The binder covered a largely hydrophobic surface of a scopoletin glucosyltransferase-like protein from Pentapetalae, formed mainly by helices near the N-terminus and the adjoining β-strands. The sequence used may represent a single domain of this target.

Target sequence: MTTKFIKATTLLQAPFEKVLQECHPDCIVADMFFPWATDTAAKFGIPRLVFHGTSNFALSAAECVRLYEPHKKVSSDSEPFVVPDLPGDIKLTKKQLPDYVRENAENDFSTFLKACKEAELRSFGVVLGSEICMSLQRLGT

Starting minibinder, 83 residues: PPDFDFFSDGFFFFPFEIFFFPNGKFIPVTFFLYFDDDDVLYILTYVYTSDGELIYGEFPFDEDDPDPDDFFDPDPIKDLLRR

All structures and outcomes were computed, and none rests on a binding measurement. Each design was made from the best one so far, called the reference, and compared with it. Changes always refer to binder residues.

## Design 1

F16L gave a predicted gain and was carried forward. The starting binder could not be placed reliably, whereas L16, in the binder's first strand, formed a backbone hydrogen bond with target D31 and lay against target F51. The smaller hydrophobic side chain may have eased pairing between the strands.

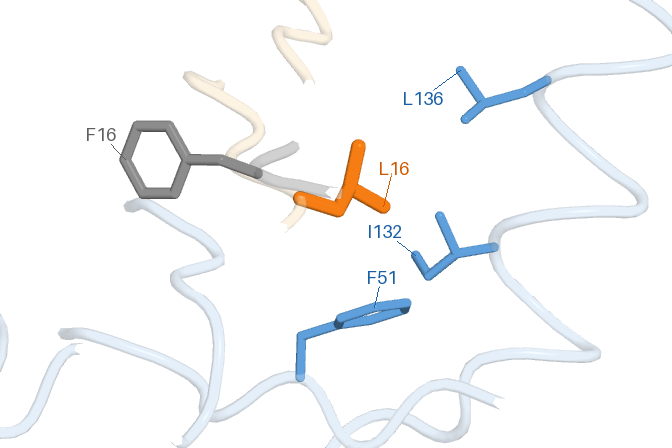
F16L near target F51, I132 and L136, with the old binder overlaid on the new pose (old side chain gray, new orange, target residues blue). Each close-up shows one of several predicted models, with close polar atoms joined by dashes; the description keeps to bonds found in a majority of the models.

## Design 2

P68A+P74R came out behind in the prediction. Binder P68 had touched target L11 and P15, and binder P74 had touched target K18 and V19. The variant had no reliable placement. The prolines may have helped shape this segment, but their effects were not separated.

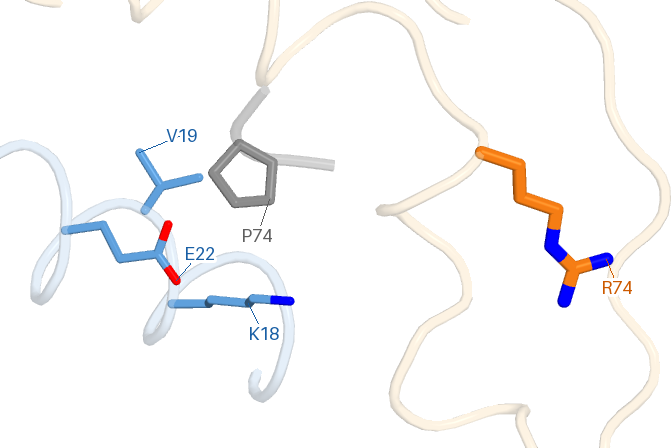
P74R near target K18, V19 and E22, with the variant overlaid on the earlier pose.

## Design 3

F7S left predicted binding about the same and was not kept. Binder F7 had reached from a loop to target P98, while serine found no stable partner, suggesting that this contact mattered little.

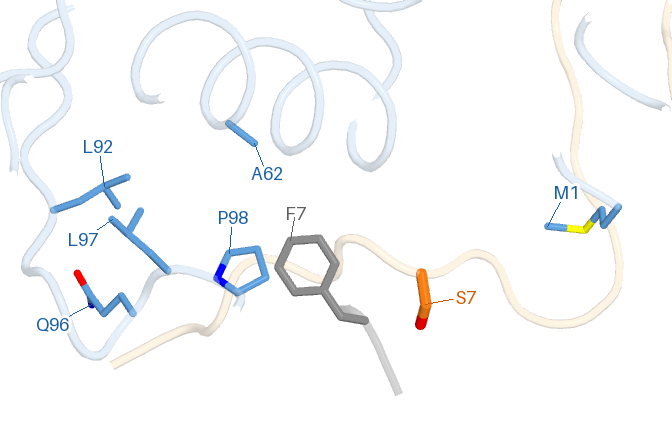
F7S with target residues including Q96, L97 and P98.

## Design 4

E17G was predicted to impair binding. Binder E17 had rested against target F16 and A30, and with glycine no dependable binding mode emerged. Glycine lacks a side chain and is flexible, so it may have loosened the first strand.

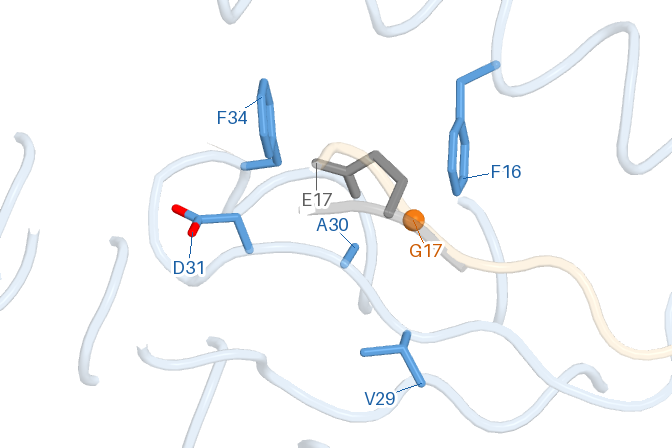
E17G with target F16, V29, A30, D31 and F34.

## Design 5

P22K was favored by the calculation and entered the reference. Proline had touched target D26; lysine lay against target P25 and hydrogen-bonded to the backbone of target C23. The binder shifted, bringing its L16 against target F5, D31 and F33, while its F72 and P74 left target V19. Removing a proline from the strand plausibly allowed a better alignment.

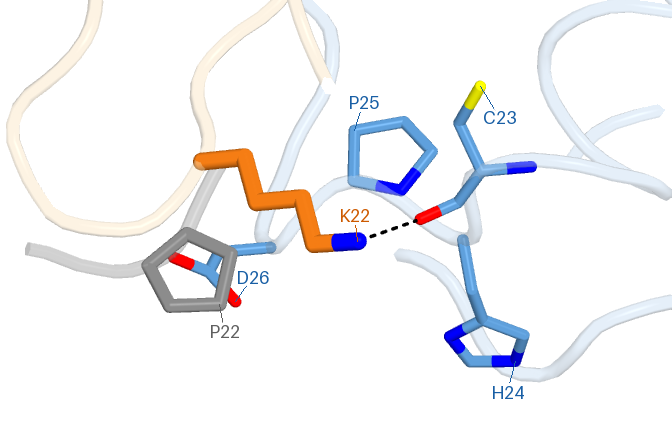
P22K near target C23, H24, P25 and D26, with the old binder overlaid on the new pose.

## Design 6

E63P was neutral in the prediction and was set aside. Proline retained a backbone hydrogen bond to target K7 but lost the packing and salt bridge with target K4, which therefore seemed dispensable at this loop position.

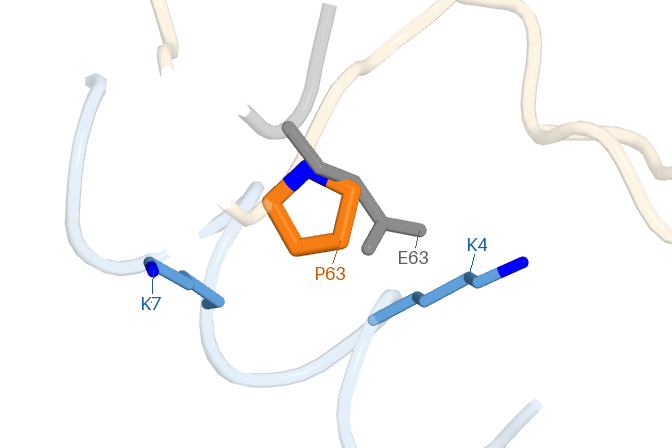
E63P beside target K4 and K7.

## Design 7

F11M+F20L came out level with the reference, which stood. Binder position 11 had no persistent contact in either form. Leucine at 20 still met target F16 and I28, exchanging target V19 and L20 for P25. A smaller hydrophobic residue apparently served this patch adequately.

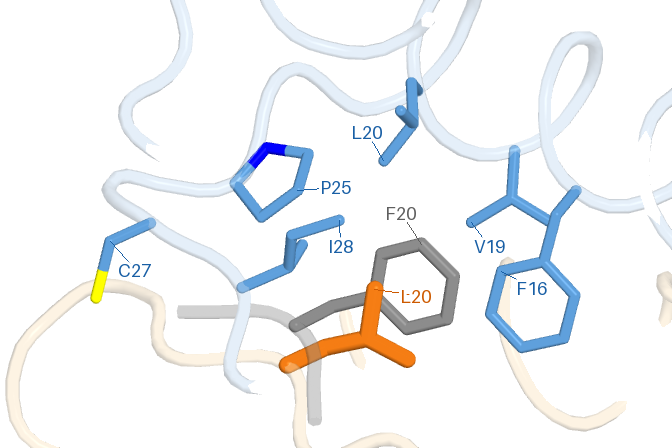
F20L among target F16, V19, L20, P25 and I28.

## Design 8

F20Y+N23F produced a predicted loss. In a shifted pose, binder Y20 left the hydrophobic patch around target F16 and I28 and hydrogen-bonded to the backbone of target C23. Binder position 23 lost its backbone hydrogen bond to target D26, and binder L16 lost contact with target F5, D31 and F33. Either change could have been responsible.

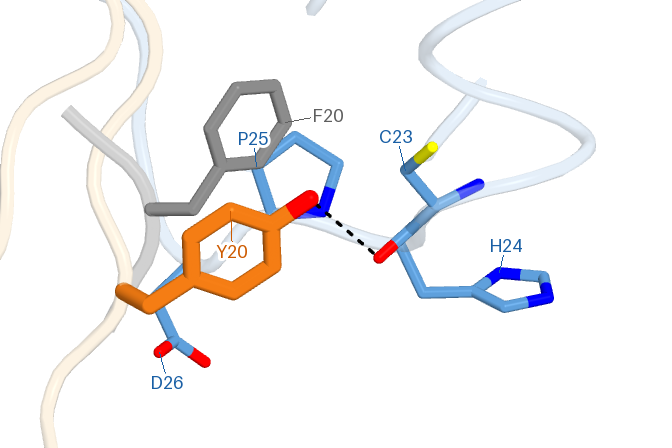
F20Y near target C23, H24, P25 and D26, with the old binder overlaid on the new pose.

## Design 9

P68R+K78I made little predicted difference and was not retained. Binder R68 gave up the contacts with target L11 and P15. Binder I78 stayed against the target helix without the salt bridge to its E22, but a new bridge between binder D75 and target K18 may have compensated.

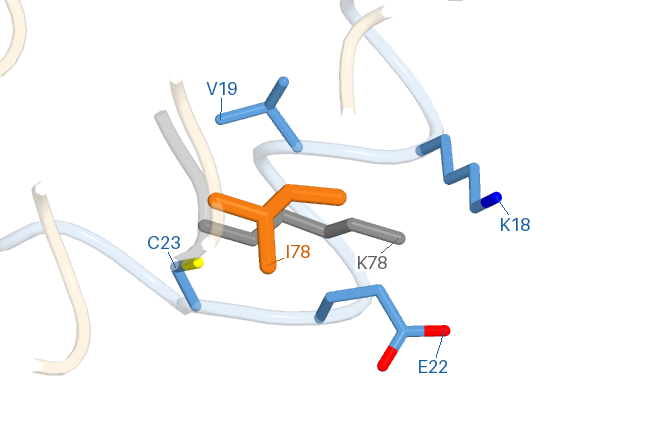
K78I beside target K18, V19, E22 and C23.

## Design 10

K78R brought neither gain nor loss in the prediction, so lysine stayed. Arginine preserved the positive charge and the salt bridge to target E22, although binder R82 lost its own bridge to that residue.

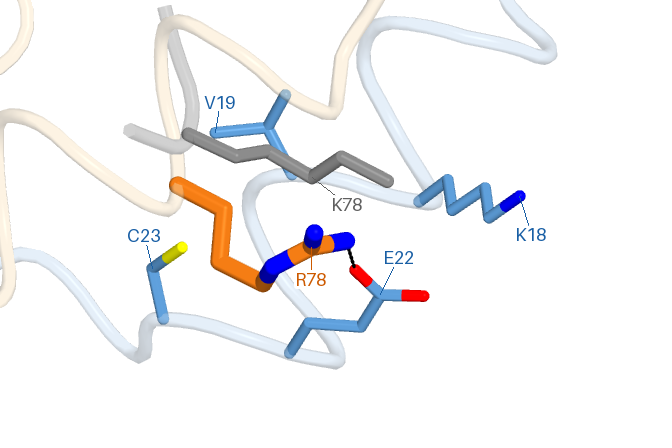
K78R beside target K18, V19, E22 and C23.

## Design 11

F31L+L33V was strongly disfavored by the calculation. In the binder's second strand, F31 had contacted target L12 and F34, and L33 had contacted target F5. With both side chains smaller, the binder could no longer be positioned with confidence. This hydrophobic surface probably needed more bulk from one or both.

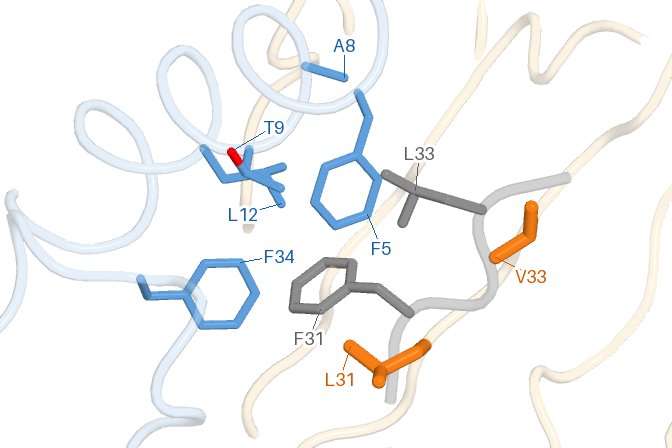
F31L+L33V near target F5, A8, T9, L12 and F34, with the variant overlaid on the earlier pose.

## Design 12

L41F matched the reference in the prediction and was not adopted. The larger side chain kept its contact with target K4 and also reached target A8, without evident benefit.

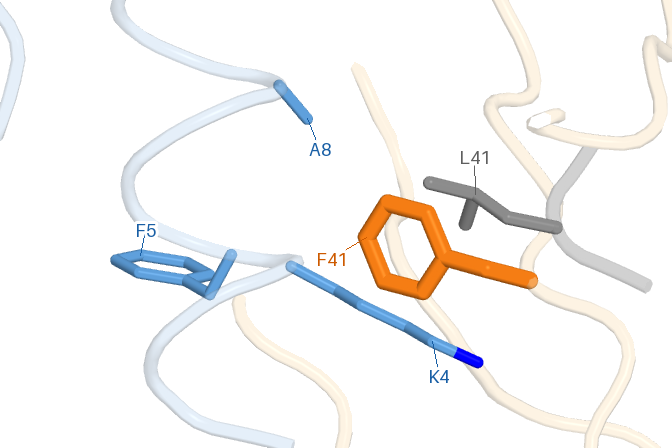
L41F beside target K4, F5 and A8.

## Design 13

D9M+F61M had no clear predicted effect and was dropped. Binder position 9 had no stable contact before or after. Binder M61 lost the ring's contacts with target K7, A8 and L11, suggesting that they contributed little.

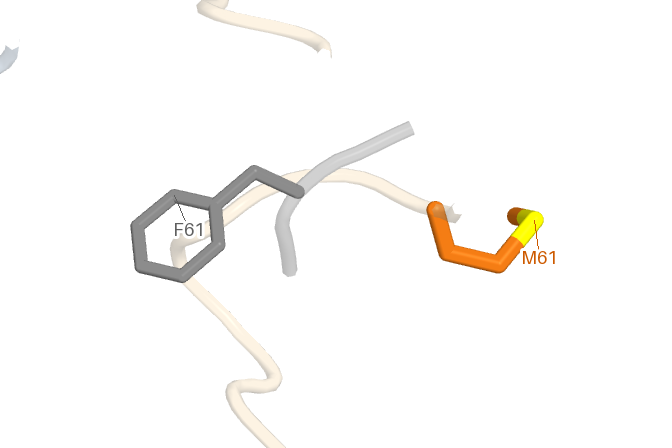
F61M, with the old binder overlaid on the new pose and no target residue close enough to draw.

## Design 14

F61W+F71L was neutral in the calculation, leaving the reference in place. Binder W61 touched target K4, K7 and L11, and binder L71 added target L11 to the existing contact with L12. Binder E63, however, lost contacts with target K4 and K7, so the differences may have balanced.

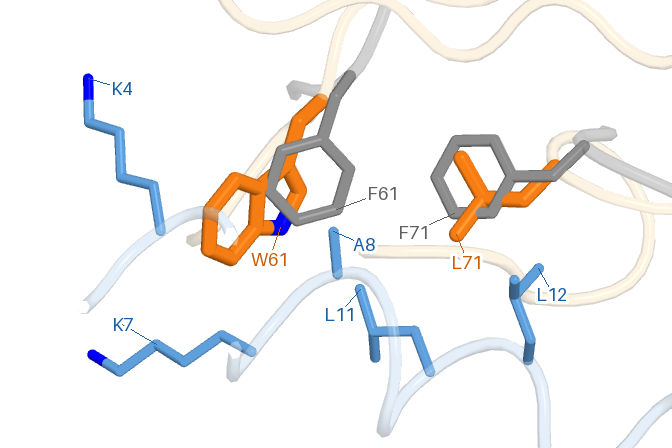
F61W+F71L along target K4, K7, A8, L11 and L12.

## Design 15

E63W+P74F came out about even in the prediction and was not kept. Binder W63 lay against target K4 and K7 without the former salt bridge or hydrogen bond. Binder F74 retained target P15 and traded target K18 for V19. Large rings thus seemed tolerated here.

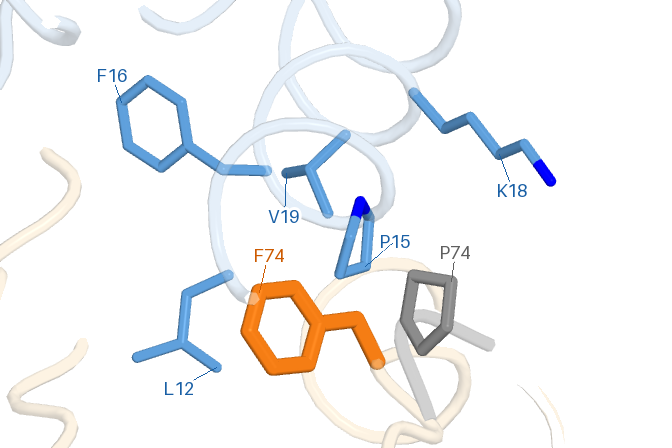
P74F near target P15, F16, K18 and V19.

## Design 16

F19Y+V40D was predicted to improve binding, and both changes were carried forward. Binder Y19 kept the backbone pairing with target V29 and contacts with V29 and L136, though not with target F51 or I132 in this model. Binder position 40, previously without a stable partner, formed a salt bridge with target K4. That charge pairing was a plausible source of the gain, but neither change was tested alone.

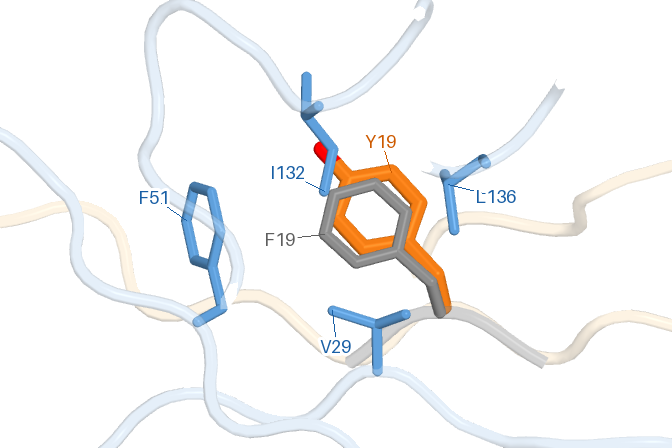
F19Y among target V29, F51, I132 and L136.

## Design 17

E17P caused a large predicted loss. Proline still made a backbone hydrogen bond with target D31 and touched target F51, so local contacts did not explain the result. The binder moved, however, and its Y19 lost packing against target V29. Proline's constrained backbone may have distorted the pairing strand.

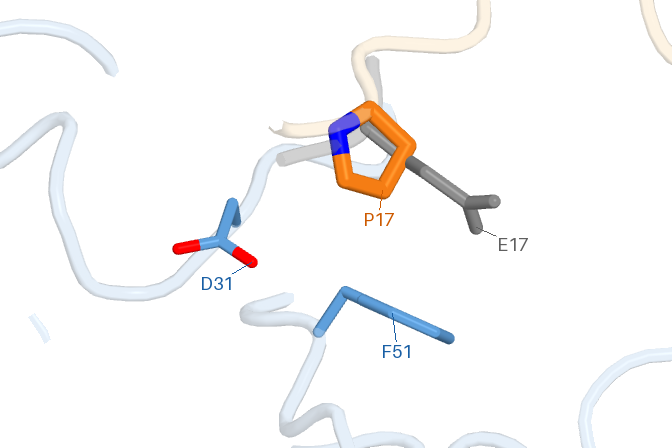
E17P beside target D31 and F51.

## Design 18

L33F+D39E came out ahead in the prediction and became the reference. Where leucine had reached only target F5, binder F33 also covered target A8 and T9. Binder E39 kept its contacts with target M1 and K4, apart from a hydrogen bond to the M1 backbone. Fuller packing at 33 would fit both this result and design 11, although no design isolated it.

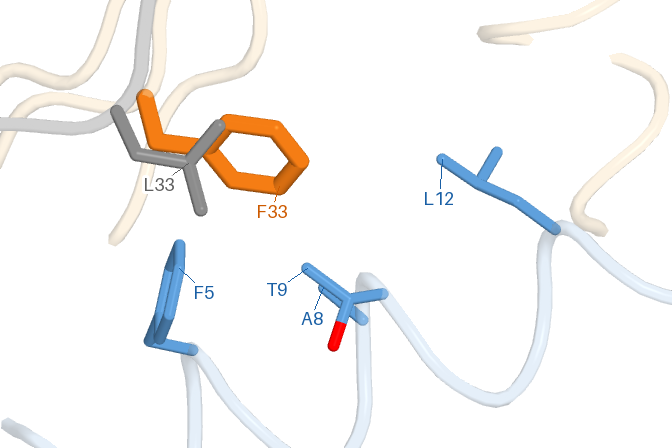
L33F beside target F5, A8, T9 and L12.

## Design 19

E17P+F21I fell far behind in the prediction. Both positions kept their backbone hydrogen bonds, while binder I21 exchanged target L136 for V29. The pose shifted, separating binder F31 from target F34 and binder F33 from target F5. E17P alone had already given a large predicted loss, so it was the likely cause, and the effect of F21I remained unknown.

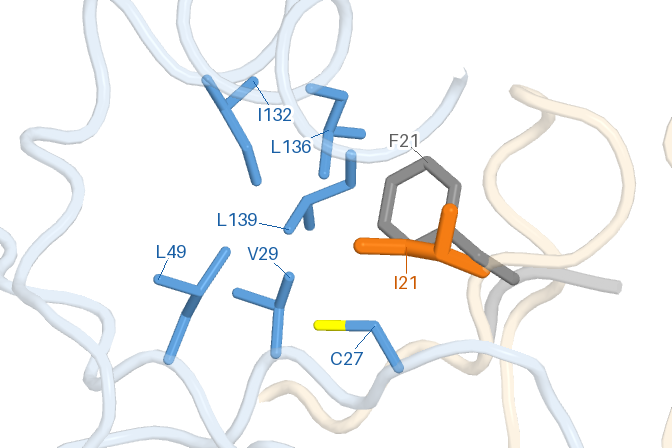
F21I with target residues including C27, V29, I132 and L136.

## The final design and the target's preferences

Design 18 was the best overall and came out far ahead of the start in the prediction. It carried F16L+F19Y+P22K+L33F+D39E+V40D, and its interface was modelled with confidence.

Final sequence: PPDFDFFSDGFFFFPLEIYFFKNGKFIPVTFFFYFDDDEDLYILTYVYTSDGELIYGEFPFDEDDPDPDDFFDPDPIKDLLRR

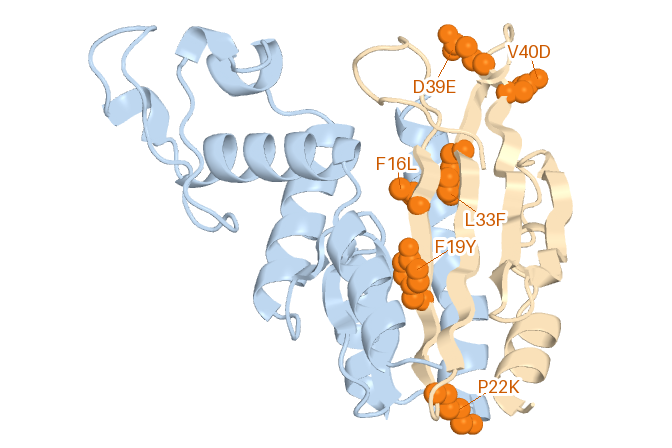
The final complex, with the target pale blue, the binder pale orange and side chains that differ from the start as orange spheres.

The predictions favored a binder strand paired with the target's D26 to D31 strand through backbone hydrogen bonds from binder positions 17, 19 and 21. Along it, they favored leucine at 16, hydrophobic or aromatic side chains from 18 to 21, and lysine over proline at 22, near the backbone of target C23.

Beside that strand, the favored binder placed large hydrophobic residues at 31 and 33, both phenylalanine, against target F5, A8, T9, L12 and F34. Opposite charges met at the margins, with binder D40 facing target K4 and binder K78 and R82 facing target E22. Binder loop positions 7, 61 and 63 tolerated substitution without predicted benefit.

The calculation disfavored glycine and especially proline at binder position 17, and strongly disfavored shrinking 31 and 33 together. It also argued against the combinations F20Y+N23F and P68A+P74R.